Sequence edits to a minibinder against an archaeal HicB family antitoxin

The site on this target, an archaeal HicB family antitoxin from a type II toxin-antitoxin system, poses a problem of mixed chemistry. A helix carries nonpolar side chains among glutamates, and beside it a strand and a loop offer polar side chains and backbone groups. A binder has to cover the nonpolar surface without stranding charges or hydrogen-bonding groups away from water. All structures here are computed, and the effect of each edit is judged from a prediction of the interface, not from a measurement.

Target sequence: MSKFTAYIERDPETGFYVAVVPGIPGAHTQAETLDELQKNITEVVELCIGEMDPRTRKLLPEFIGIQQIEVSV

Starting binder sequence: MKKSREIVKAVIQRMSEINTPNPPGQVRTIEEMVEAVVEIAGDDPDAEELVEEVREILEEARENPRQASKLMLKVLKAAVKFERESDQ

The two are predicted to dock like this:
């Protein structure tokens, strides 16, 4: 079982949750609840990875972390 | 490359042109996905049900544009199901 990191946002206009998995082409989806989103993003990643050739799959970027930055705006 | 596999790769390619979680214009992306399915399928009788299904999903997306990202997943699922059935 492999782990992937999803970036999740809430659309303020609809209230829907949207997710993307950086580094996997096509790996994005949405749902009305976080539980549904977890199911949807898991499924889309499995489908996208399943269509990826093994050599490309081995070259996927390594997750190192997430860091918040503070800027003057 | 098998037609069914070509279809799945084309669907994923259109989805990968979206580079943010919630971009505008996602119904147009579904239109492009469906156009690719129809073009690659051609007159193949084995793909008739797939073509019909993805056209129905496009109509659903036009009626429910705020659900377009979820409906893209439905198109991808339909294409992958067709690929798996073609491999049997």
């Amino acid at each position: 079982m492999s782990k992937f990191t999803a970036y999740i946002e809430r659309d303020p206009e609809t209230g829907f949750y949207v997710a993307v998995v950086p580094g996997i082409p096509g790996a994005h989806t949405q749902a009305e609840t976080l539980d549904e989103l977890q199911k949807n993003i898991t499924e889309v990643v499995e489908l996208c990875i399943g269509e990826m050739d093994p050599r490309t799959r081995k070259l996927l970027p390594e997750f190192i972390g997430i860091q918040q930055i503070e800027v003057s705006v | 490359m098998k037609k069914s596999r070509e279809i799945v790769k084309a669907v994923i390619q259109r989805m990968s042109e979206i580079n943010t979680p919630n971009p505008p214009g996602q119904v147009r992306t579904i239109e492009e996905m469906v156009e690719a399915v129809v073009e690659i399928a051609g007159d193949d009788p084995d793909a008739e049900e797939l073509v019909e299904e993805v056209r129905e999903i496009l109509e659903e997306a036009r009626e429910n544009p705020r659900q377009a990202s979820k409906l893209m997943l439905k198109v991808l699922k339909a294409a992958v199901k067709f690929e798996r059935e073609s491999d049997q």

The 88-residue binder meets the target through helix 1, the loop after it, and helix 4. Each mutant is made from, and compared with, the best design so far, called the incumbent. Edited positions always belong to the binder, and the partners they contact belong to the target.

(1) The mutant carrying I12D and R84H underperforms the starting design in silico by a wide margin. Ile12, in helix 1, lies against the target's Glu51, while Arg84, in helix 4, only grazes Leu47. The mutant has no reliable modelled placement, so its contacts are unknown. A carboxylate next to Glu51 would be expected to repel it, although the effects of the two edits cannot be separated.

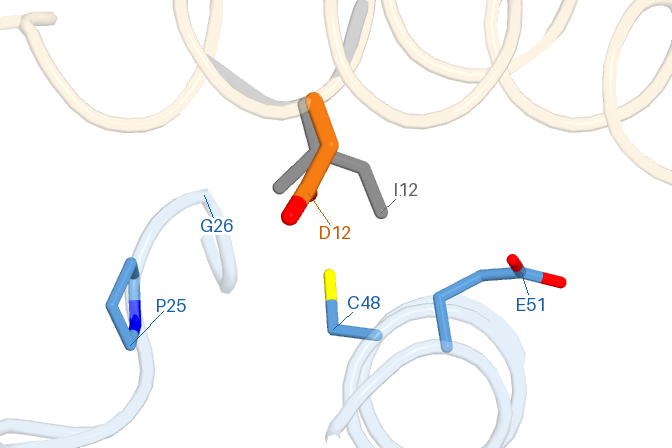
I12D laid onto the earlier design's pose near Pro25, Gly26, Cys48 and Glu51, with the old side chain gray, the new one orange and target residues blue. Each close-up shows one of several predicted models, with close polar atoms joined by dashes; the text follows the consensus of the predictions, so the two can differ.

(2) S16L with L76Y also underperforms heavily in silico, and the complex cannot be modelled with confidence. In the incumbent, Ser16 of helix 1 rests against the target's Pro25, and Leu76 of helix 4 against Leu47. Leucine may be too large for the space beside the proline, or tyrosine may bring a hydroxyl into a nonpolar contact.

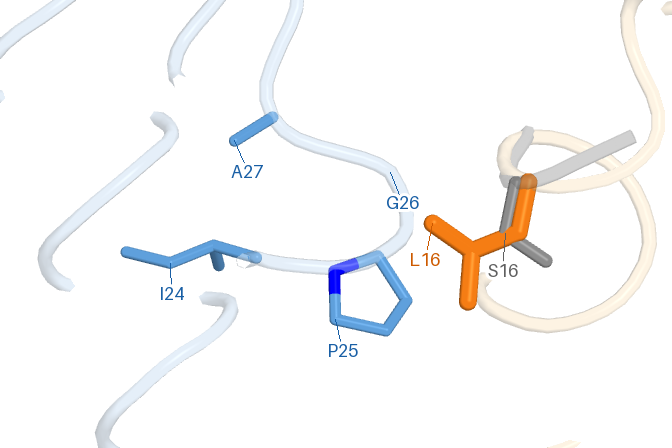
S16L laid onto the earlier design's pose beside target residues Ile24, Pro25, Gly26 and Ala27.

(3) Combining S16R and P21A gives a mutant that strongly underperforms in silico. Pro21, in the binder's loop, lies across the target's Tyr7, Glu9, Val18 and Val20. Alanine offers less surface and less backbone rigidity, while arginine again puts a large side chain next to Pro25. Either could matter, and no dependable pose emerges to distinguish them.

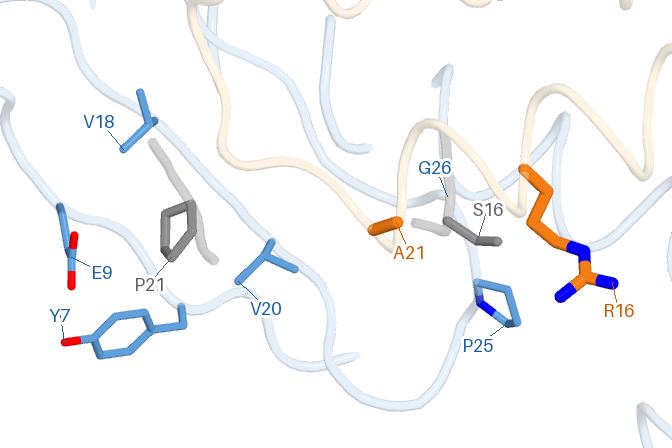
P21A and S16R laid onto the earlier design's pose, with target residues Tyr7, Glu9, Val18, Val20, Pro25 and Gly26.

(4) With V8M and L76V, the binder underperforms in silico, again by a large amount. Val8 of helix 1 contacts the target's Glu51, and Leu76 contacts Leu47. The new arrangement is uncertain, but since both edits keep nonpolar character, shape is the likelier issue. Valine may fall short of Leu47, and methionine may fit poorly where a compact side chain sits.

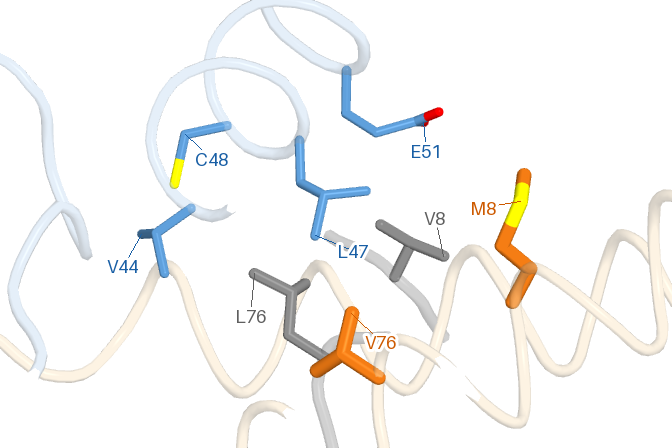
L76V and V8M near target residues Val44, Leu47, Cys48 and Glu51.

(5) The I12R and I18T mutant greatly underperforms in silico and finds no well-defined position on the target. The edits replace the isoleucines that lie against the target's Glu51 and, from the binder's loop, His28. Arginine could in principle pair with Glu51, yet mutants with either charge at position 12 fare badly. This suggests a need for nonpolar surface there, although the smaller, more polar Thr18 may also contribute.

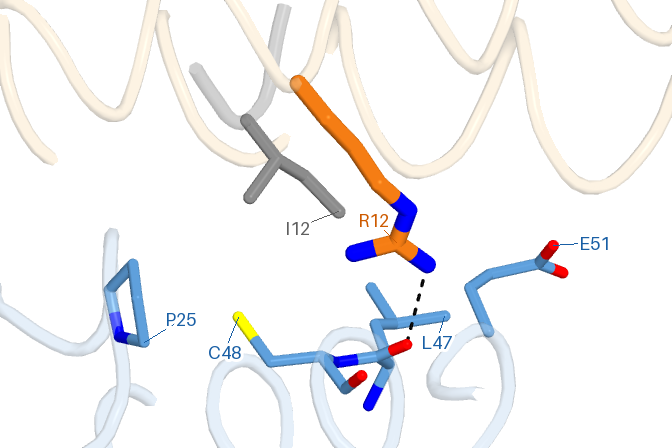
I12R among target residues Pro25, Leu47, Cys48 and Glu51.

(6) S16V paired with R66L underperforms in silico, though less severely than the preceding mutants. Arg66, in helix 4, touches the target's Thr14 and forms a backbone hydrogen bond with Gln30. The mutant's contacts cannot be read with confidence. Leucine gives up arginine's reach and charge, and the branched valine may crowd Pro25, as the other enlargements of Ser16 might.

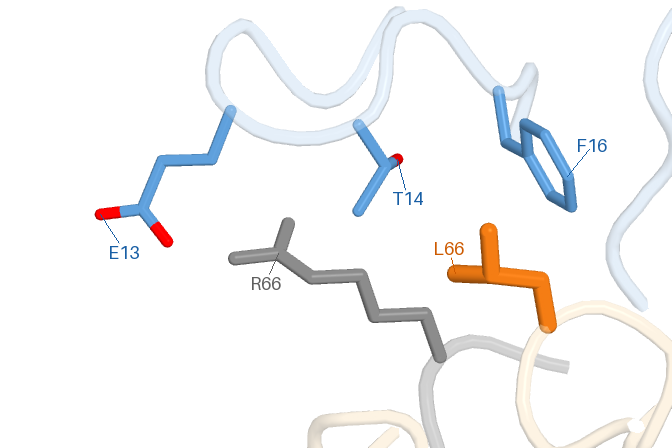
R66L beside target residues Glu13, Thr14 and Phe16.

(7) I12M and L76F together perform on a par with the incumbent in silico and are not kept. Met12 retains the contact with the target's Glu51 and adds Cys48, and Phe76 likewise keeps Leu47 and reaches Cys48. The pose shifts: the binder's Arg66 gains a salt bridge to Glu32, while Met15, Ile18 and Pro21 lose contacts with Gly26, His28 and Val18, respectively. Gains and losses may cancel. Both edited positions appear to accept other sizeable nonpolar side chains, so bulk alone is an unlikely explanation for the result with Tyr76.

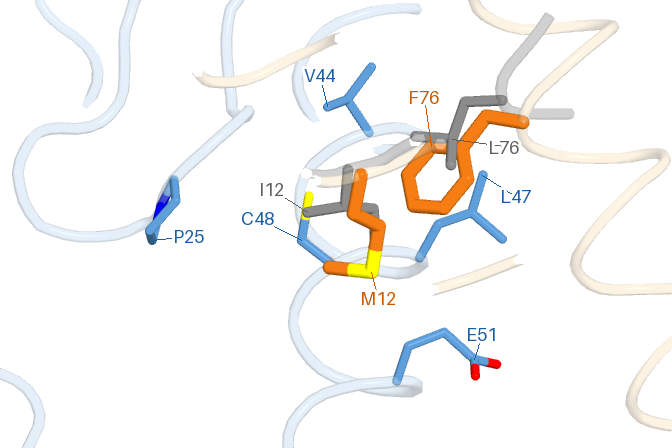
I12M and L76F with target residues Pro25, Val44, Leu47, Cys48 and Glu51.

(8) The mutant with K70N and K77H, both in helix 4, neither outperforms nor underperforms in silico. Lys70 lies against the target's Gln30 and forms a salt bridge with Glu36, whereas Asn70 hydrogen-bonds to Glu36 and Asn40. His77 replaces a salt bridge and close contact with Glu43 by a hydrogen bond. The binder's loop also adjusts, with Pro21 gaining a backbone hydrogen bond to Gln30 and Asn22 leaving Asp11 and Val18. Neutral donors seem an even trade for the lysines taken together, and the starting design remains the incumbent.

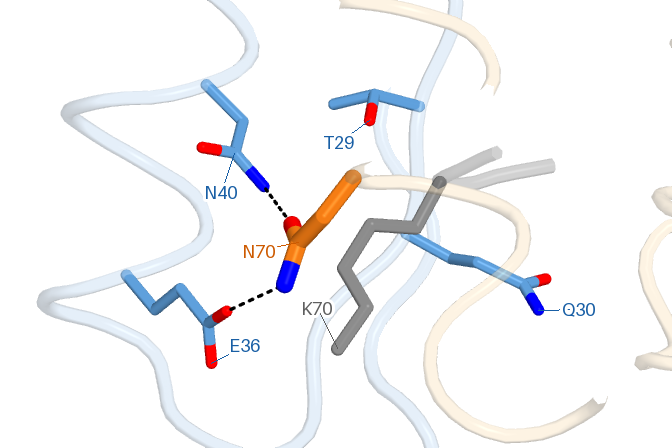
K70N with target residues Thr29, Gln30, Glu36 and Asn40.

(9) N22S plus L73F underperforms in silico. In the incumbent, the loop residue Asn22 hydrogen-bonds to the target's Asp11 and touches Val18, while Leu73 of helix 4 sits against Asn40 and Val44. The mutant's placement is uncertain. Serine may be too short to reach Asp11, or phenylalanine may press a ring with no hydrogen-bonding group against the polar Asn40.

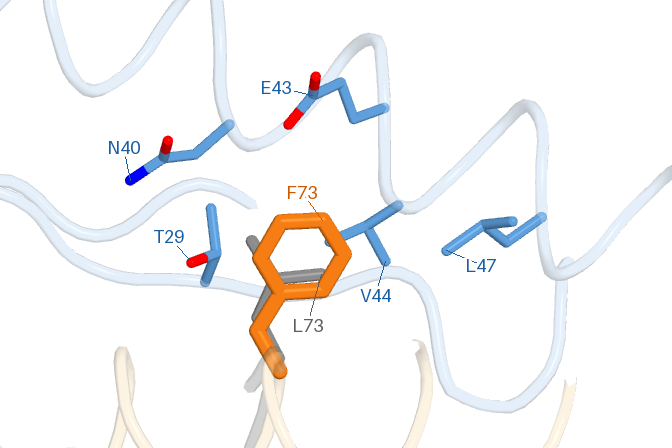
L73F among target residues Thr29, Asn40, Glu43, Val44 and Leu47.

(10) Introducing R5F and M15Y into helix 1 yields a mutant that underperforms in silico, with no trustworthy pose. Arg5 only brushes the target's Glu51, but Met15 lies against Gly26 and makes a backbone hydrogen bond with His28. A rigid ring may fit along this stretch less well than a flexible chain, and removing a positive charge near Glu51 could add to the cost.

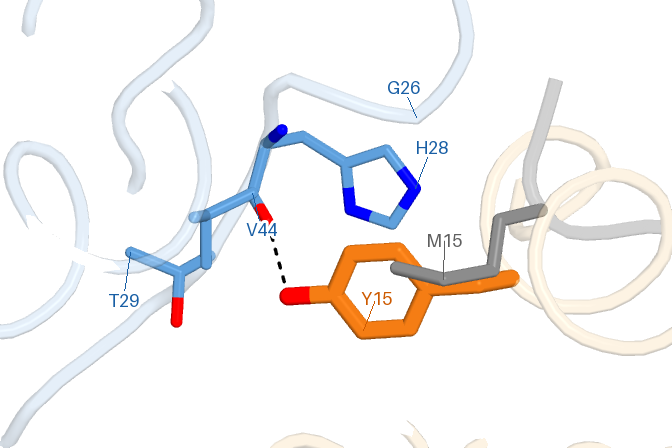
M15Y near target residues Gly26, His28, Thr29 and Val44.

(11) The R66A and L73T mutant underperforms in silico too. Both edits shorten helix 4 side chains, which would be expected to reduce contact with the target's Thr14 in the first case and with Asn40 and Val44 in the second. Lost surface is a plausible cause, but the modelled complex is too uncertain to confirm it.

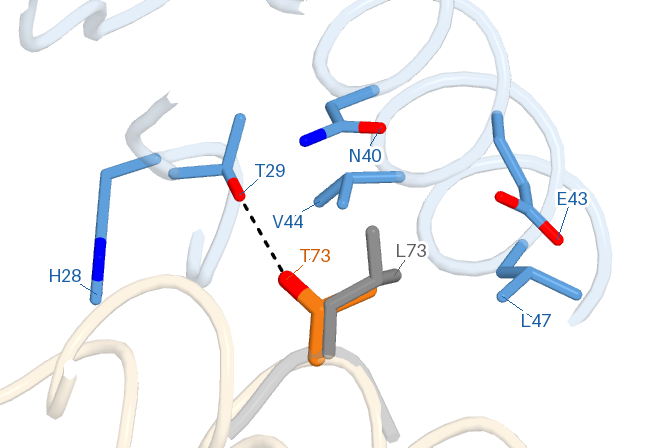
L73T with target residues His28, Thr29, Asn40, Glu43, Val44 and Leu47.

(12) S69T with L73G underperforms in silico by a large margin and leaves the binder without a credible placement. Ser69, in helix 4, sits against the target's Gln30 and shares a backbone hydrogen bond with it, so an added methyl group may crowd a close approach. Glycine removes the side chain that covers Asn40 and Val44, and it also tends to destabilize helices.

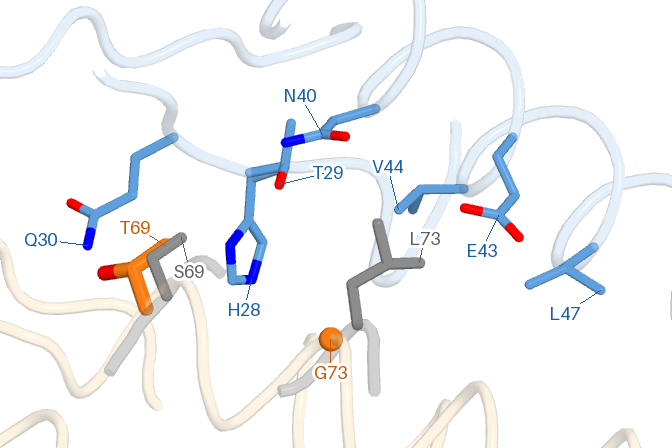
S69T and L73G facing target residues His28, Thr29, Gln30, Asn40, Glu43, Val44 and Leu47.

(13) For Q67L and L73Y, the result in silico is roughly level with the incumbent, and neither edit is retained. Gln67 of helix 4 makes only glancing contacts, whereas Leu67 settles against the target's Thr14 and Phe16. Tyr73 keeps the contacts with Asn40 and Val44 and adds hydrogen bonds to Asn40 and Glu43. Elsewhere, the binder's Ile12 gains Leu47, but Val8 loses Glu51 and Asn22 loses Asp11 and Val18. The hydroxyl may explain why this mutant fares better than the one with Phe73, although their accompanying edits differ.

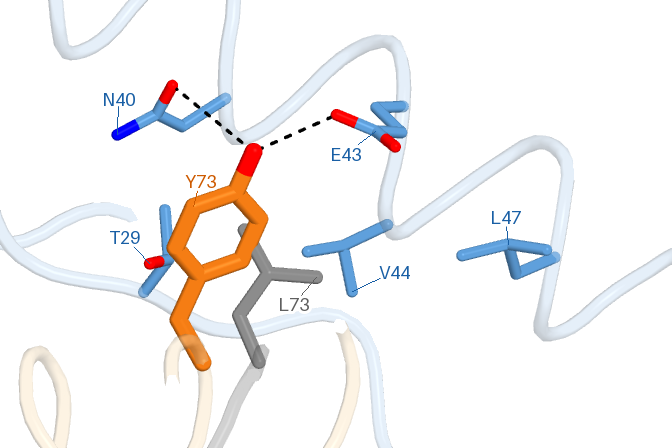
L73Y among target residues Thr29, Asn40, Glu43, Val44 and Leu47.

(14) N19K combined with K70N outperforms the incumbent in silico by a wide margin, and both edits are carried forward. Asn70 again exchanges the Glu36 salt bridge and Gln30 contact for hydrogen bonds to the target's Glu36 and Asn40. The binder's Pro21 leaves Val18 and Val20 and gains a backbone hydrogen bond to Gln30. Arg66 reaches Phe16 and Ile12 reaches Pro25, while Met15 loses Gly26. Position 19, in the loop, has no persistent partner before or after.

The contacts do not explain the size of the gain, since Asn70 makes the same bonds in mutant 8. Lys19 may act through loop conformation or attraction to the acidic target, or K77H may have masked a benefit of Asn70.

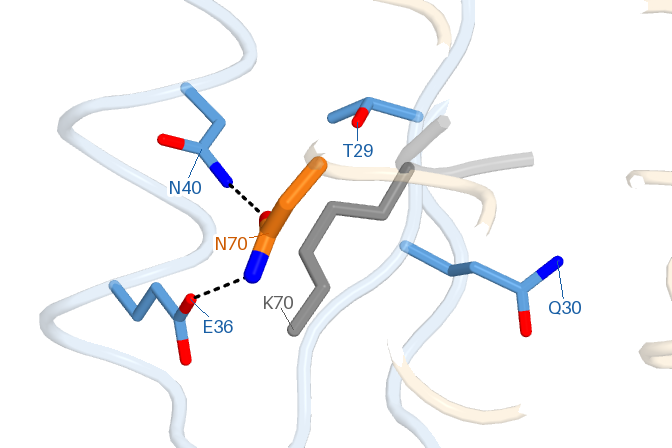
K70N beside target residues Thr29, Gln30, Glu36 and Asn40.

(15) Added to the new incumbent, V8Y and V80K sharply underperform in silico, and no reliable pose is found. Val8 lies near the target's Glu51, and Val80 of helix 4 meets Leu47. Lysine would put a charge against that leucine. Tyrosine, like methionine earlier, may be too large for position 8.

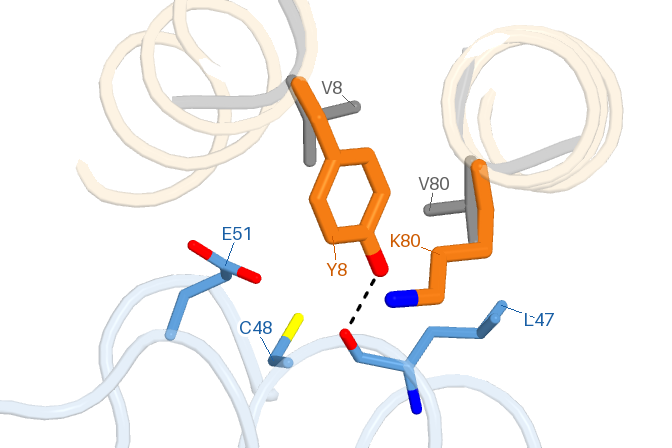
V8Y and V80K near target residues Leu47, Cys48 and Glu51.

(16) The mutant carrying M15K and S16A outperforms in silico and becomes the incumbent. Met15 contributes only a backbone hydrogen bond with the target's His28. Lys15 keeps it, lies along Gly26 and His28, and hydrogen-bonds to the backbone of both. Ala16 preserves the contact with Pro25, although the binder's Ile12 loses its own. Lysine plausibly suits this spot because its flexible chain ends in a donor for backbone carbonyls, while alanine stays small and favors a helix. The credit cannot be divided between them.

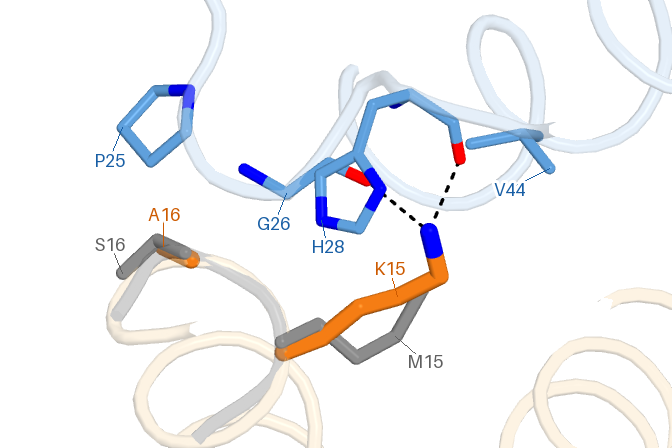
M15K and S16A with target residues Pro25, Gly26, His28 and Val44.

(17) K9Q and M72Q make no clear difference in silico and are not adopted. In helix 1, Gln9 hydrogen-bonds to the backbone of the target's Glu51, which Lys9 only skims in the incumbent. Position 72, in helix 4, stays at the margin of His28 with either side chain. Small gains, such as the binder's Val80 reaching Glu51, may be offset as Lys15 loses its bond to Gly26 and Ile18 leaves His28.

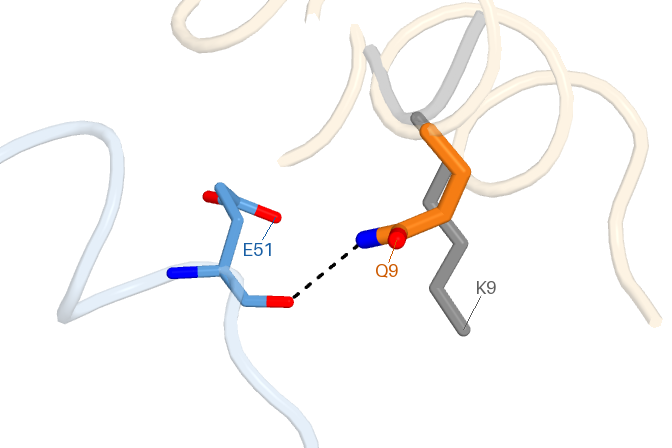
K9Q next to the target's Glu51.

(18) K15N with I18D markedly underperforms in silico. Asn15 still hydrogen-bonds to the backbone of the target's Gly26 and His28, but it no longer lies along them or bonds through its own backbone. Asp18 trades the isoleucine's side-chain contact with His28 for a backbone hydrogen bond. Farther away, the binder's Ser69 loses its bonds to Thr29 and the Gln30 backbone, and Lys77 loses close contact with Glu43. Hydrogen bonds alone seem not to replace the lost nonpolar contact, and the shift toward negative charge may also be unfavorable on this acidic target.

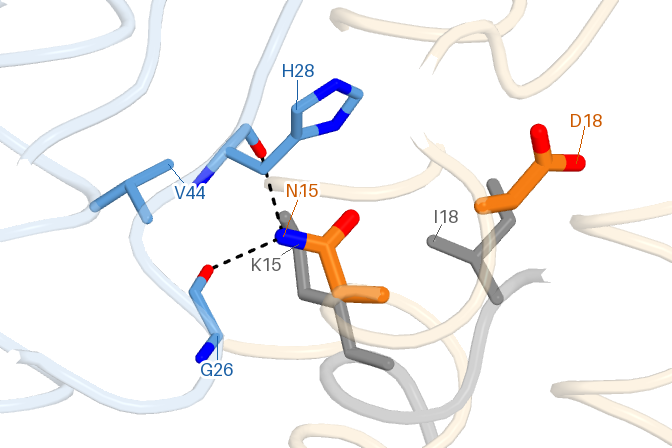
K15N and I18D near target residues Gly26, His28 and Val44.

The best design overall is mutant 16, which carries M15K, S16A, N19K and K70N. It far outperforms the starting design in silico, and its interface is predicted with confidence.

Final binder sequence: MKKSREIVKAVIQRKAEIKTPNPPGQVRTIEEMVEAVVEIAGDDPDAEELVEEVREILEEARENPRQASNLMLKVLKAAVKFERESDQ

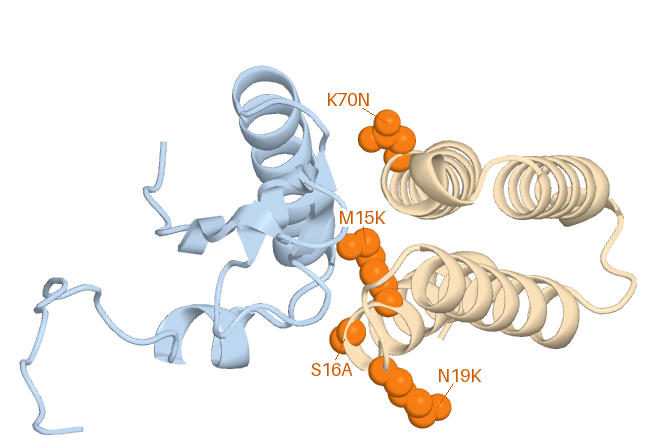
The whole final complex, with the target pale blue, the binder pale orange and the side chains that differ from the start as orange spheres.

The predictions favor nonpolar binder side chains along the target's helix: Val8 against Glu51, Ile12 against Cys48 and Glu51, Leu73 against Asn40 and Val44, and Leu76 and Val80 against Leu47. Met12, Phe76 and Tyr73 appear tolerated. Polar partners border this patch, with the binder's Asn70 bonding to Glu36 and Asn40, Lys77 pairing with Glu43, and Arg5 pairing with Glu51.

Along the target's loop and strand, the predictions favor a long, flexible donor at binder position 15, a small residue at 16 beside Pro25, and isoleucine at 18 against His28. The binder's Pro21 and Ser69 make hydrogen bonds at Gln30, Arg66 engages Thr14 and Phe16, and Lys19 is retained without a direct partner. Because all edits come in pairs, the cautions are inferences: the predictions disfavor charge at 12 or 80, enlargement at 8 or 16, small residues at 73 or 76, and short polar replacements for the side chains that cover His28.